The surface that this nanobody covers on Rof, a transcriptional antiterminator from Gammaproteobacteria, consists of a helix bearing both acidic and nonpolar side chains, the loop that follows it, and neighbouring strands.

Target sequence: MSSDYTPIACALHDEYEIAVMHLQPLHLCWKEVDGSRGEADVLPVDIEVKNGEEFLVVKLKQADAVKHIRLDRIVSHK

Starting nanobody: QVQLVESGGGLVQVGGSLRLSCVVSGSISTLLIMGWYRQAPGKRREMVADIFSRGTTRYAGSVKGRFTISRDNAKKTSYLQMNNVKPEDTGVYYCRLMRSSGYWGQGTQVTVSS

Structure prediction before any mutation:
């Protein structure tokens, strides 16, 4: 395990499920592995589980790219 | 490709019970919200119950207290336990995966008789 993965609260996970269901745009702020911060307007398209860790799968409008952001690294979502 | 197959429908007497099942098969990584909808003759398809991947449930007011939705993620299966059924519960019940490009089953008929 990445020894630092912590599952998020169920209520917060449910919010992401709803956002994915409606393709609701989000303004995300998150922490990268190297300690830097990411911030962008994204389109959440999926929630993926890999090796016991949960990721929000988003499309980054400005980069026309897909990014997987581990749920416990998301700082804010508006 | 993803397929949803409902089972367990049939004839049930007023006040009786029936359990519906929906099995999801195919190549899909995470199920997310699963739901049950129903459609009576001449009416629009309506939501009955939803269940989130972590287990939170939501119900239509007309079935709250009588129906219970549950899921078994290992079996990729959703269940709808229907208790104290009423004539207005008659209809075709559809399973749904509630992703952005939602998936539907073919439906299973439930008929409530007196």
């Amino acid at each position: 395990m990445s020894s630092d993965y912590t599952p998020i609260a169920c209520a917060l996970h449910d919010e992401y499920e709803i956002a994915v269901m409606h393709l609701q745009p989000l303004h995300l702020c998150w922490k990268e592995v190297d300690g830097s911060r990411g911030e962008a307007d994204v389109l959440p398209v999926d929630i993926e589980v890999k090796n016991g860790e949960e990721f929000l799968v988003v499309k980054l409008k400005q980069a026309d790219a897909v990014k997987h952001i581990r749920l416990d690294r998301i700082v804010s979502h508006k | 490709q993803v397929q949803l197959v409902e089972s367990g429908g049939g004839l049930v007497q007023v006040g009786g019970s029936l359990r519906l099942s929906c099995v999801v098969s195919g190549s899909i990584s995470t199920l997310l919200i699963m739901g049950w909808y129903r459609q009576a003759p001449g009416k629009r398809r309506e939501m009955v119950a939803d269940i989130f991947s972590r287990g939170t449930t939501r119900y239509a007011g007309s079935v709250k207290g009588r129906f219970t939705i549950s899921r078994d993620n290992a079996k990729k299966t959703s269940y709808l336990q229907m208790n104290n059924v009423k004539p207005e519960d008659t209809g075709v019940y559809y399973c749904r995966l509630m992703r952005s490009s939602g998936y539907w089953g073919q439906g299973t008929q439930v008929t409530v008789s007196s």

Residues are numbered sequentially along each chain, not by an antibody convention. The nanobody's CDR1 lies between the target's helix and the strand around Ile47, CDR2 crosses the helix, and CDR3 reaches its far end. Every structure and binding effect described here is computed, not measured. Each trial is compared with the parent sequence, the best design up to that point.

## Trial 1: Met34

With leucine in place of Met34 in CDR1, predicted binding is on par with the parent's. Neither side chain makes a lasting contact with the target, and the substitution is not kept.

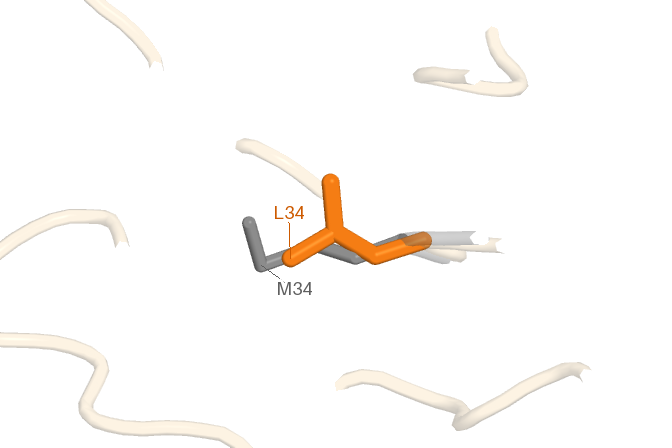
Leucine replacing Met34, with the old side chain gray and the new orange; target residues, blue in these close-ups, are too distant to appear. Each close-up shows one of several predicted models, with close polar atoms joined by dashes; the description keeps to bonds found in a majority of the models.

## Trial 2: Ile33

The prediction for arginine in place of Ile33 is a loss. This CDR1 isoleucine lies against target Glu17 and Met21. Arginine retains the backbone hydrogen bond to Glu17 and the Met21 contact, but no longer packs against Glu17 and forms no salt bridge. Binder Thr30 also loses its hydrogen bond to the backbone of target Ile47.

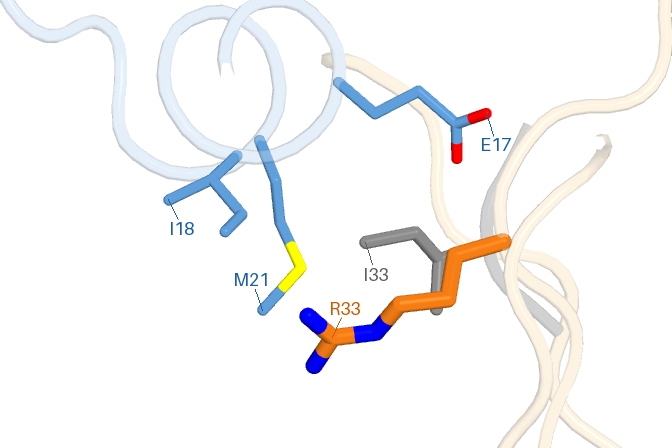
Arginine replacing Ile33, with target Glu17, Ile18 and Met21.

## Trial 3: Arg54

Introducing asparagine in place of Arg54 is expected to reduce affinity sharply, and the variant cannot be placed reliably on the target. The CDR2 arginine rests against target Cys10 and His13, hydrogen-bonds to the Ile8 backbone and forms a salt bridge with the target's own Glu54. Asparagine probably lacks the reach and charge for this role.

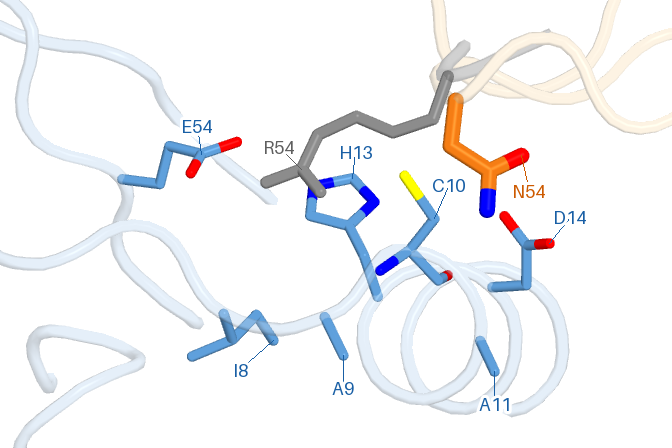
Asparagine replacing Arg54, overlaid on the parent's pose, with target Ile8, Cys10, His13 and Glu54.

## Trial 4: Ile33

The variant with histidine in place of Ile33 is predicted to bind more weakly than the parent. Like arginine, it gives up the packing against target Glu17, and binder Thr30 loses its hydrogen bond. The shared pattern suggests that a compact, nonpolar side chain helps seat CDR1.

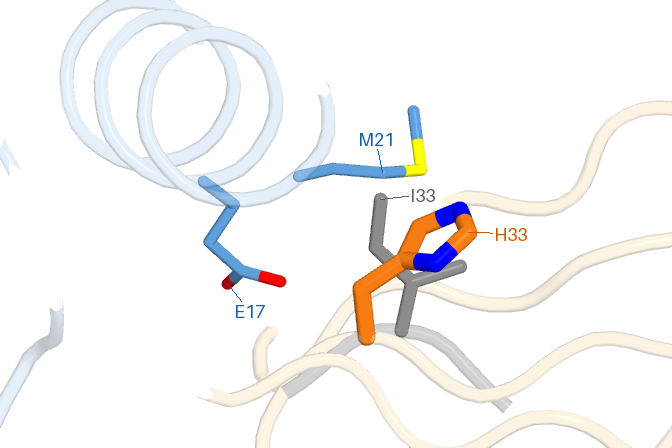
Histidine replacing Ile33, with target Glu17 and Met21.

## Trial 5: Ser100

For alanine in place of Ser100, the computed result is essentially no change. Both small CDR3 residues touch Leu23 in the target's loop, so the hydroxyl appears dispensable. Serine stays.

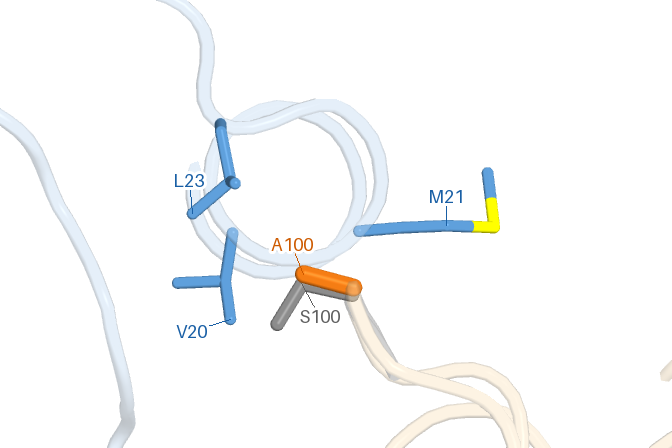
Alanine replacing Ser100, with target Val20, Met21 and Leu23.

## Trial 6: Phe52

Putting asparagine in place of Phe52 greatly lowers predicted affinity and leaves the binding geometry uncertain. The CDR2 ring lies across Asp14, Glu17 and Ile18 of the target helix. Even acidic residues offer nonpolar carbon along their stems, which a small amide presumably covers poorly.

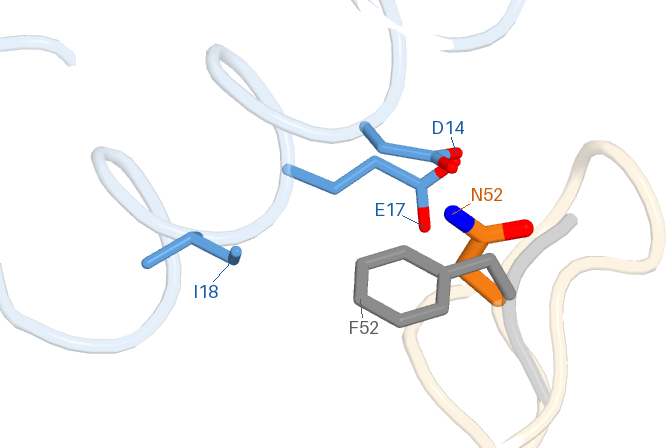
Asparagine replacing Phe52, overlaid on the parent's pose, with target Asp14, Glu17 and Ile18.

## Trial 7: Phe52, Thr56 and Ser100

With asparagine in place of Phe52, lysine in place of Thr56 and phenylalanine in place of Ser100, modelled binding is far weaker, and no dependable complex emerges. Lysine removes the CDR2 hydroxyl that hydrogen-bonds to target Asp14. Since Asn52 alone already costs heavily, the other substitutions cannot be judged.

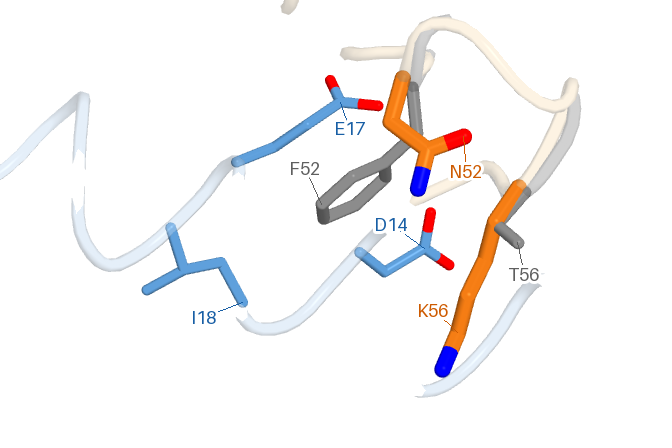
Asparagine replacing Phe52 and lysine replacing Thr56, overlaid on the parent's pose, with target Asp14, Glu17 and Ile18.

## Trial 8: Ser101

The prediction for glutamate in place of Ser101 is a gain. Neither residue at this CDR3 position holds a steady contact with the target, so direct contacts do not explain the result. Glu101 enters the parent sequence.

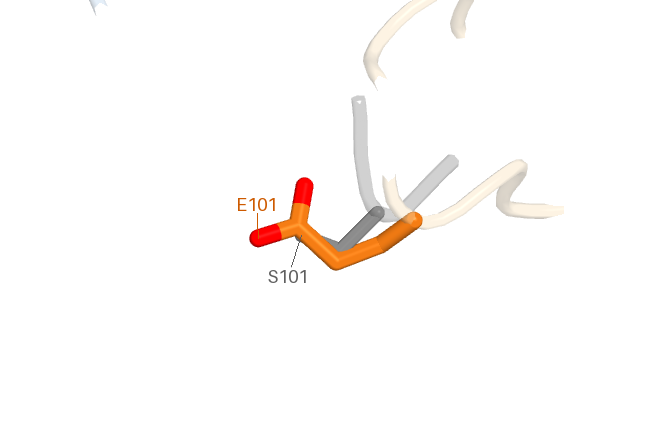
Glutamate replacing Ser101, with no target residue near enough to draw.

## Trial 9: Ser29, Phe52 and Ser100

Combining valine in place of Ser29, methionine in place of Phe52 and aspartate in place of Ser100 is expected to cut affinity severely. The variant's position on the target is unresolved. In the parent, Ser29 has no regular contact, while Ser100 touches target Leu23 and now shares a backbone hydrogen bond with Met21. Losing the Phe52 ring is a plausible cause, though not isolated here.

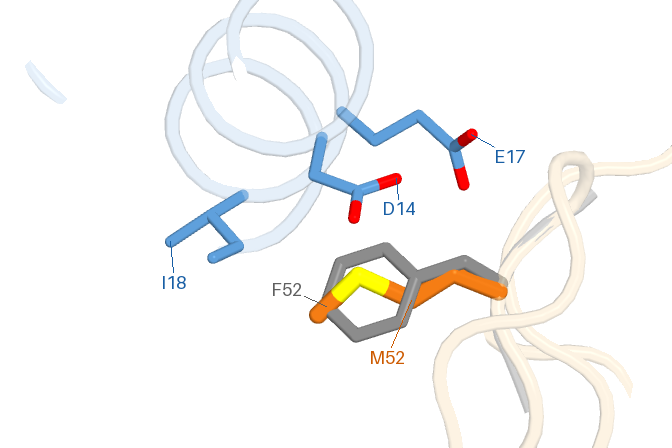
Methionine replacing Phe52, with target Asp14, Glu17 and Ile18.

## Trial 10: Arg99

With threonine in place of Arg99, predicted binding is weaker than the parent's. The CDR3 arginine forms a salt bridge with Asp46 on a target strand. Threonine, short and neutral, only grazes target Met21, and the missing ion pair likely accounts for the decline.

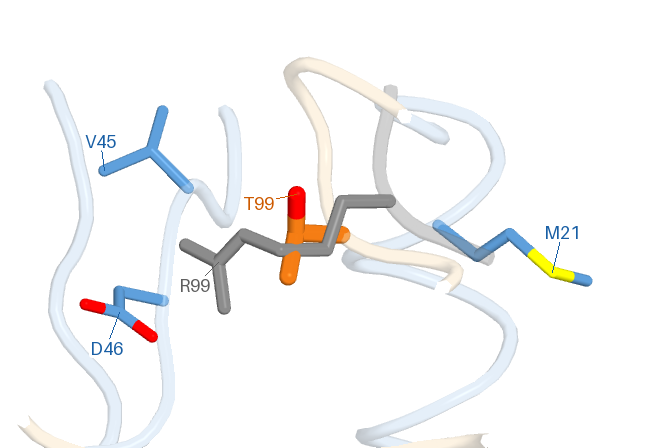
Threonine replacing Arg99, with target Met21, Val45 and Asp46.

## Trial 11: Ser29, Thr30 and Leu32

For tyrosine in place of Ser29, phenylalanine in place of Thr30 and isoleucine in place of Leu32, the computed result is a large loss. Tyr29 gains contact with target Glu48, but Phe30 cannot reproduce threonine's hydrogen bond to the Ile47 backbone and merely brushes Ile47 and Val49. Ile32 keeps target Glu17 while losing leucine's contacts with Val20 and Ile47. CDR1 seems to lose its hold on the strand, though no single substitution can be blamed.

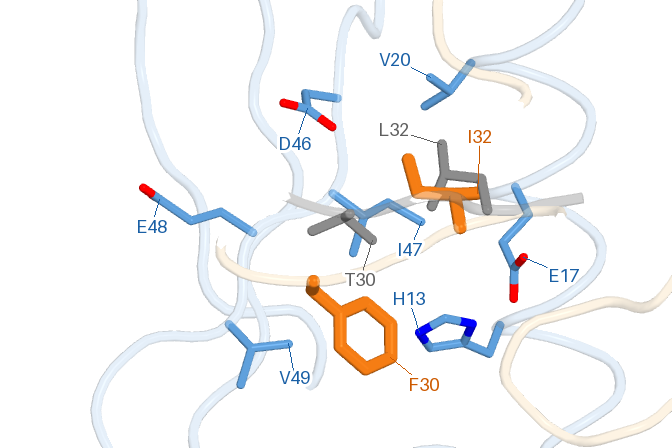
Isoleucine replacing Leu32 and phenylalanine replacing Thr30, with target Glu17, Val20, Ile47 and Val49.

## Trial 12: Arg54

Introducing lysine in place of Arg54 is expected to leave affinity about the same. Lysine preserves the packing against target Cys10 and His13 and the salt bridge with target Glu54, but not the hydrogen bond to Ile8. Set beside asparagine, this suggests that length and positive charge are what matter. The parent keeps arginine.

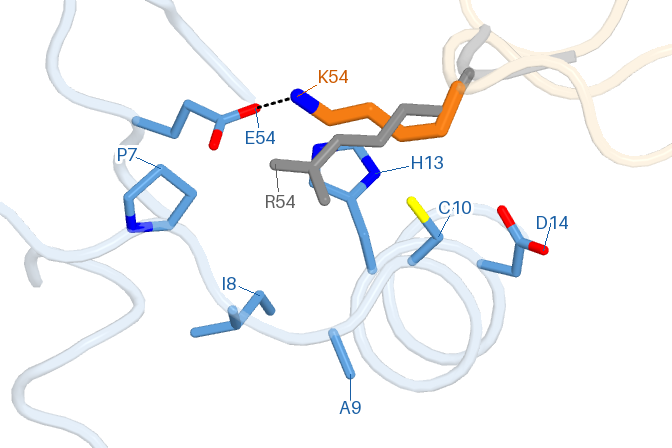
Lysine replacing Arg54, with target Ile8, Cys10, His13 and Glu54.

## Trial 13: Arg99

The variant with isoleucine in place of Arg99 is predicted to bind far more weakly. Slight contact with target Val45 replaces the Asp46 salt bridge, and binder Ser100 comes away from target Leu23. That additional loss may explain why isoleucine fares worse than threonine.

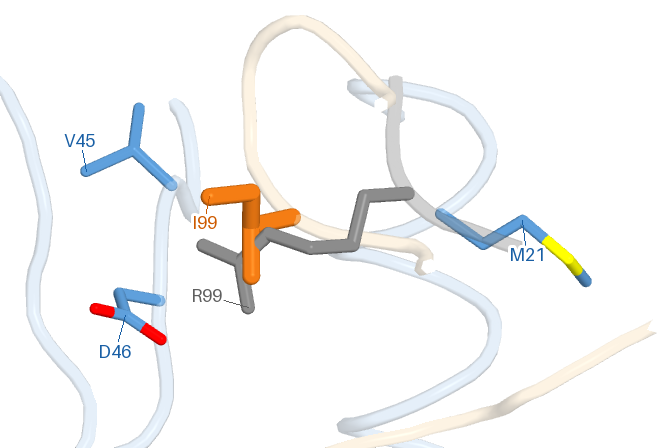
Isoleucine replacing Arg99, with target Met21, Val45 and Asp46.

## Trial 14: Ser53

The prediction for arginine in place of Ser53 is a gain. Serine's side-chain hydrogen bond to target Glu17 goes, while the backbone one remains. Arginine packs against and hydrogen-bonds to target His13 and forms a salt bridge with target Glu54, and binder Thr30 gains packing against Ile47. A long cation in CDR2 apparently suits this acidic neighbourhood, and Arg53 is carried forward.

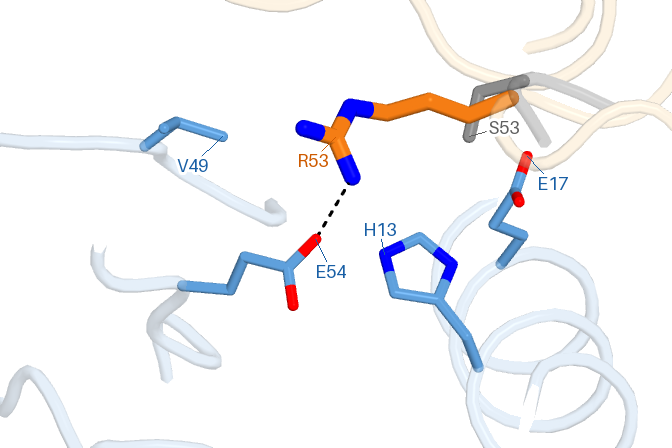
Arginine replacing Ser53, with target His13, Glu17, Val49 and Glu54.

## Trial 15: Arg54, Arg99 and Gly102

Combining lysine in place of Arg54, threonine in place of Arg99 and serine in place of Gly102 raises predicted affinity. The contacts do not explain why. Lys54 keeps the salt bridge to target Glu54 without the Ile8 hydrogen bond, Thr99 gives up Asp46 and skims Val20 and Met21, and Ser102 in CDR3 has no steady partner. Arg53 loses its His13 hydrogen bond and its salt bridge, and Ser100 its backbone bond to Met21.

On an earlier parent, Lys54 alone is neutral and Thr99 alone unfavorable, while Ser102 has no separate test. The credit belongs to the combination, and all three enter the parent sequence.

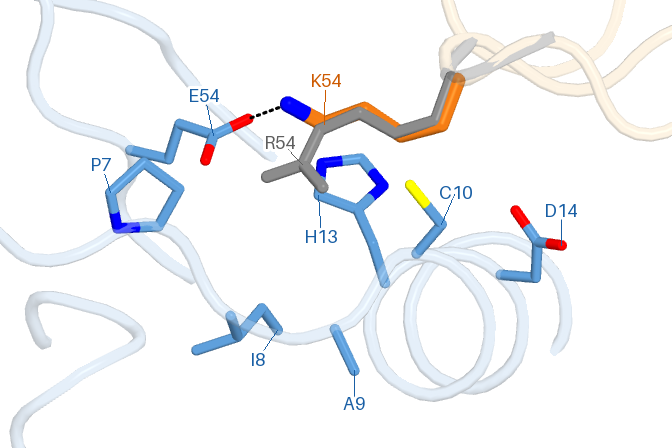
Lysine replacing Arg54, with target Ile8, Cys10, His13 and Glu54.

## Trial 16: Phe52

With valine in place of Phe52, modelled binding is far weaker than the parent's, and no trustworthy placement is found. Valine is nonpolar but probably too small to span target Asp14, Glu17 and Ile18.

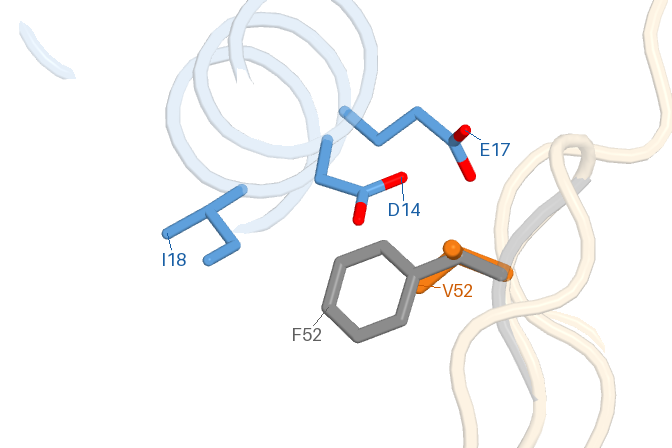
Valine replacing Phe52, overlaid on the parent's pose, with target Asp14, Glu17 and Ile18.

## Trial 17: Ile33, Met98 and Ser100

For valine in place of Ile33, tryptophan in place of Met98 and histidine in place of Ser100, the computed result is a loss. In CDR3, Trp98 meets target Met21 as methionine does, and His100 retains contact with Leu23 and Val45 while adding a hydrogen bond to the Val45 backbone. Val33 loses packing against target Glu17, echoing the other replacements there, but its share of the loss is unknown.

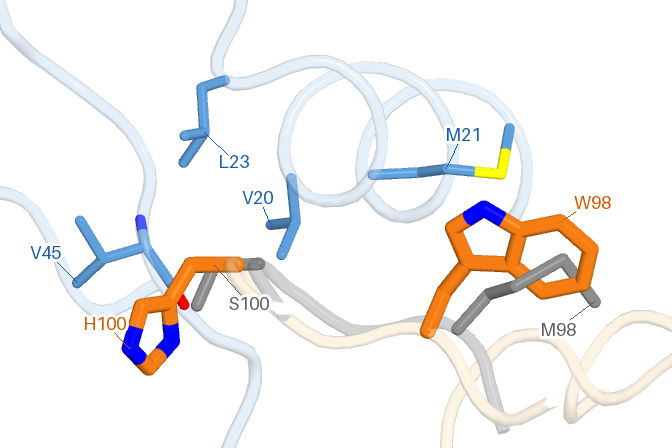
Histidine replacing Ser100 and tryptophan replacing Met98, with target Val20, Met21, Leu23 and Val45.

## Trial 18: Phe52

Putting histidine in place of Phe52 is expected to reduce affinity sharply, with the complex too uncertain to interpret. Aromaticity alone appears insufficient: the smaller, more polar ring is probably a poor cover for target Asp14, Glu17 and Ile18.

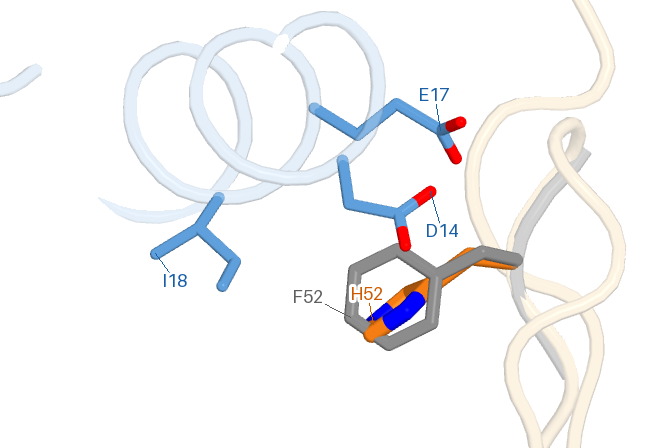
Histidine replacing Phe52, overlaid on the parent's pose, with target Asp14, Glu17 and Ile18.

## What the target asks of a binder

The best design comes from trial 15 and carries Arg53, Lys54, Thr99, Glu101 and Ser102. It is predicted to bind far better than the starting nanobody, with a confidently modelled interface.

Final sequence: QVQLVESGGGLVQVGGSLRLSCVVSGSISTLLIMGWYRQAPGKRREMVADIFRKGTTRYAGSVKGRFTISRDNAKKTSYLQMNNVKPEDTGVYYCRLMTSESYWGQGTQVTVSS

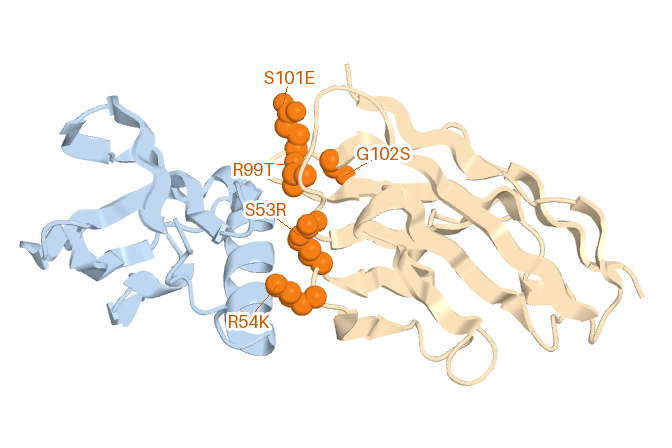
The final complex, with the target pale blue, the binder pale orange and side chains that differ from the start as orange spheres.

The predictions favor a CDR2 fitted closely to the target helix. Binder position 52 calls for phenylalanine's broad, nonpolar ring, and position 54 for a long cation, arginine or lysine, reaching target Glu54. Arginine is preferred to serine at 53, where it rests against target His13. Thr56 supplies a hydrogen bond to target Asp14, though it is never varied alone.

In CDR1, the models favor isoleucine at 33, against target Glu17 and Met21. They also support keeping nonpolar Leu32 against target Val20 and Ile47, together with Thr30, whose backbone partner on the target is finally Val49. In CDR3, Met98 covers target Met21, and a small residue suffices at 100, beside Leu23. Glutamate is favored at 101 for reasons the contacts do not reveal.

The predictions argue against smaller or more polar residues at 52, a short neutral one at 54, and arginine or histidine at 33. Removing Arg99 alone is also disfavored, yet its salt bridge proves dispensable in the final combination, so a contact's value has to be judged within the sequence that carries it.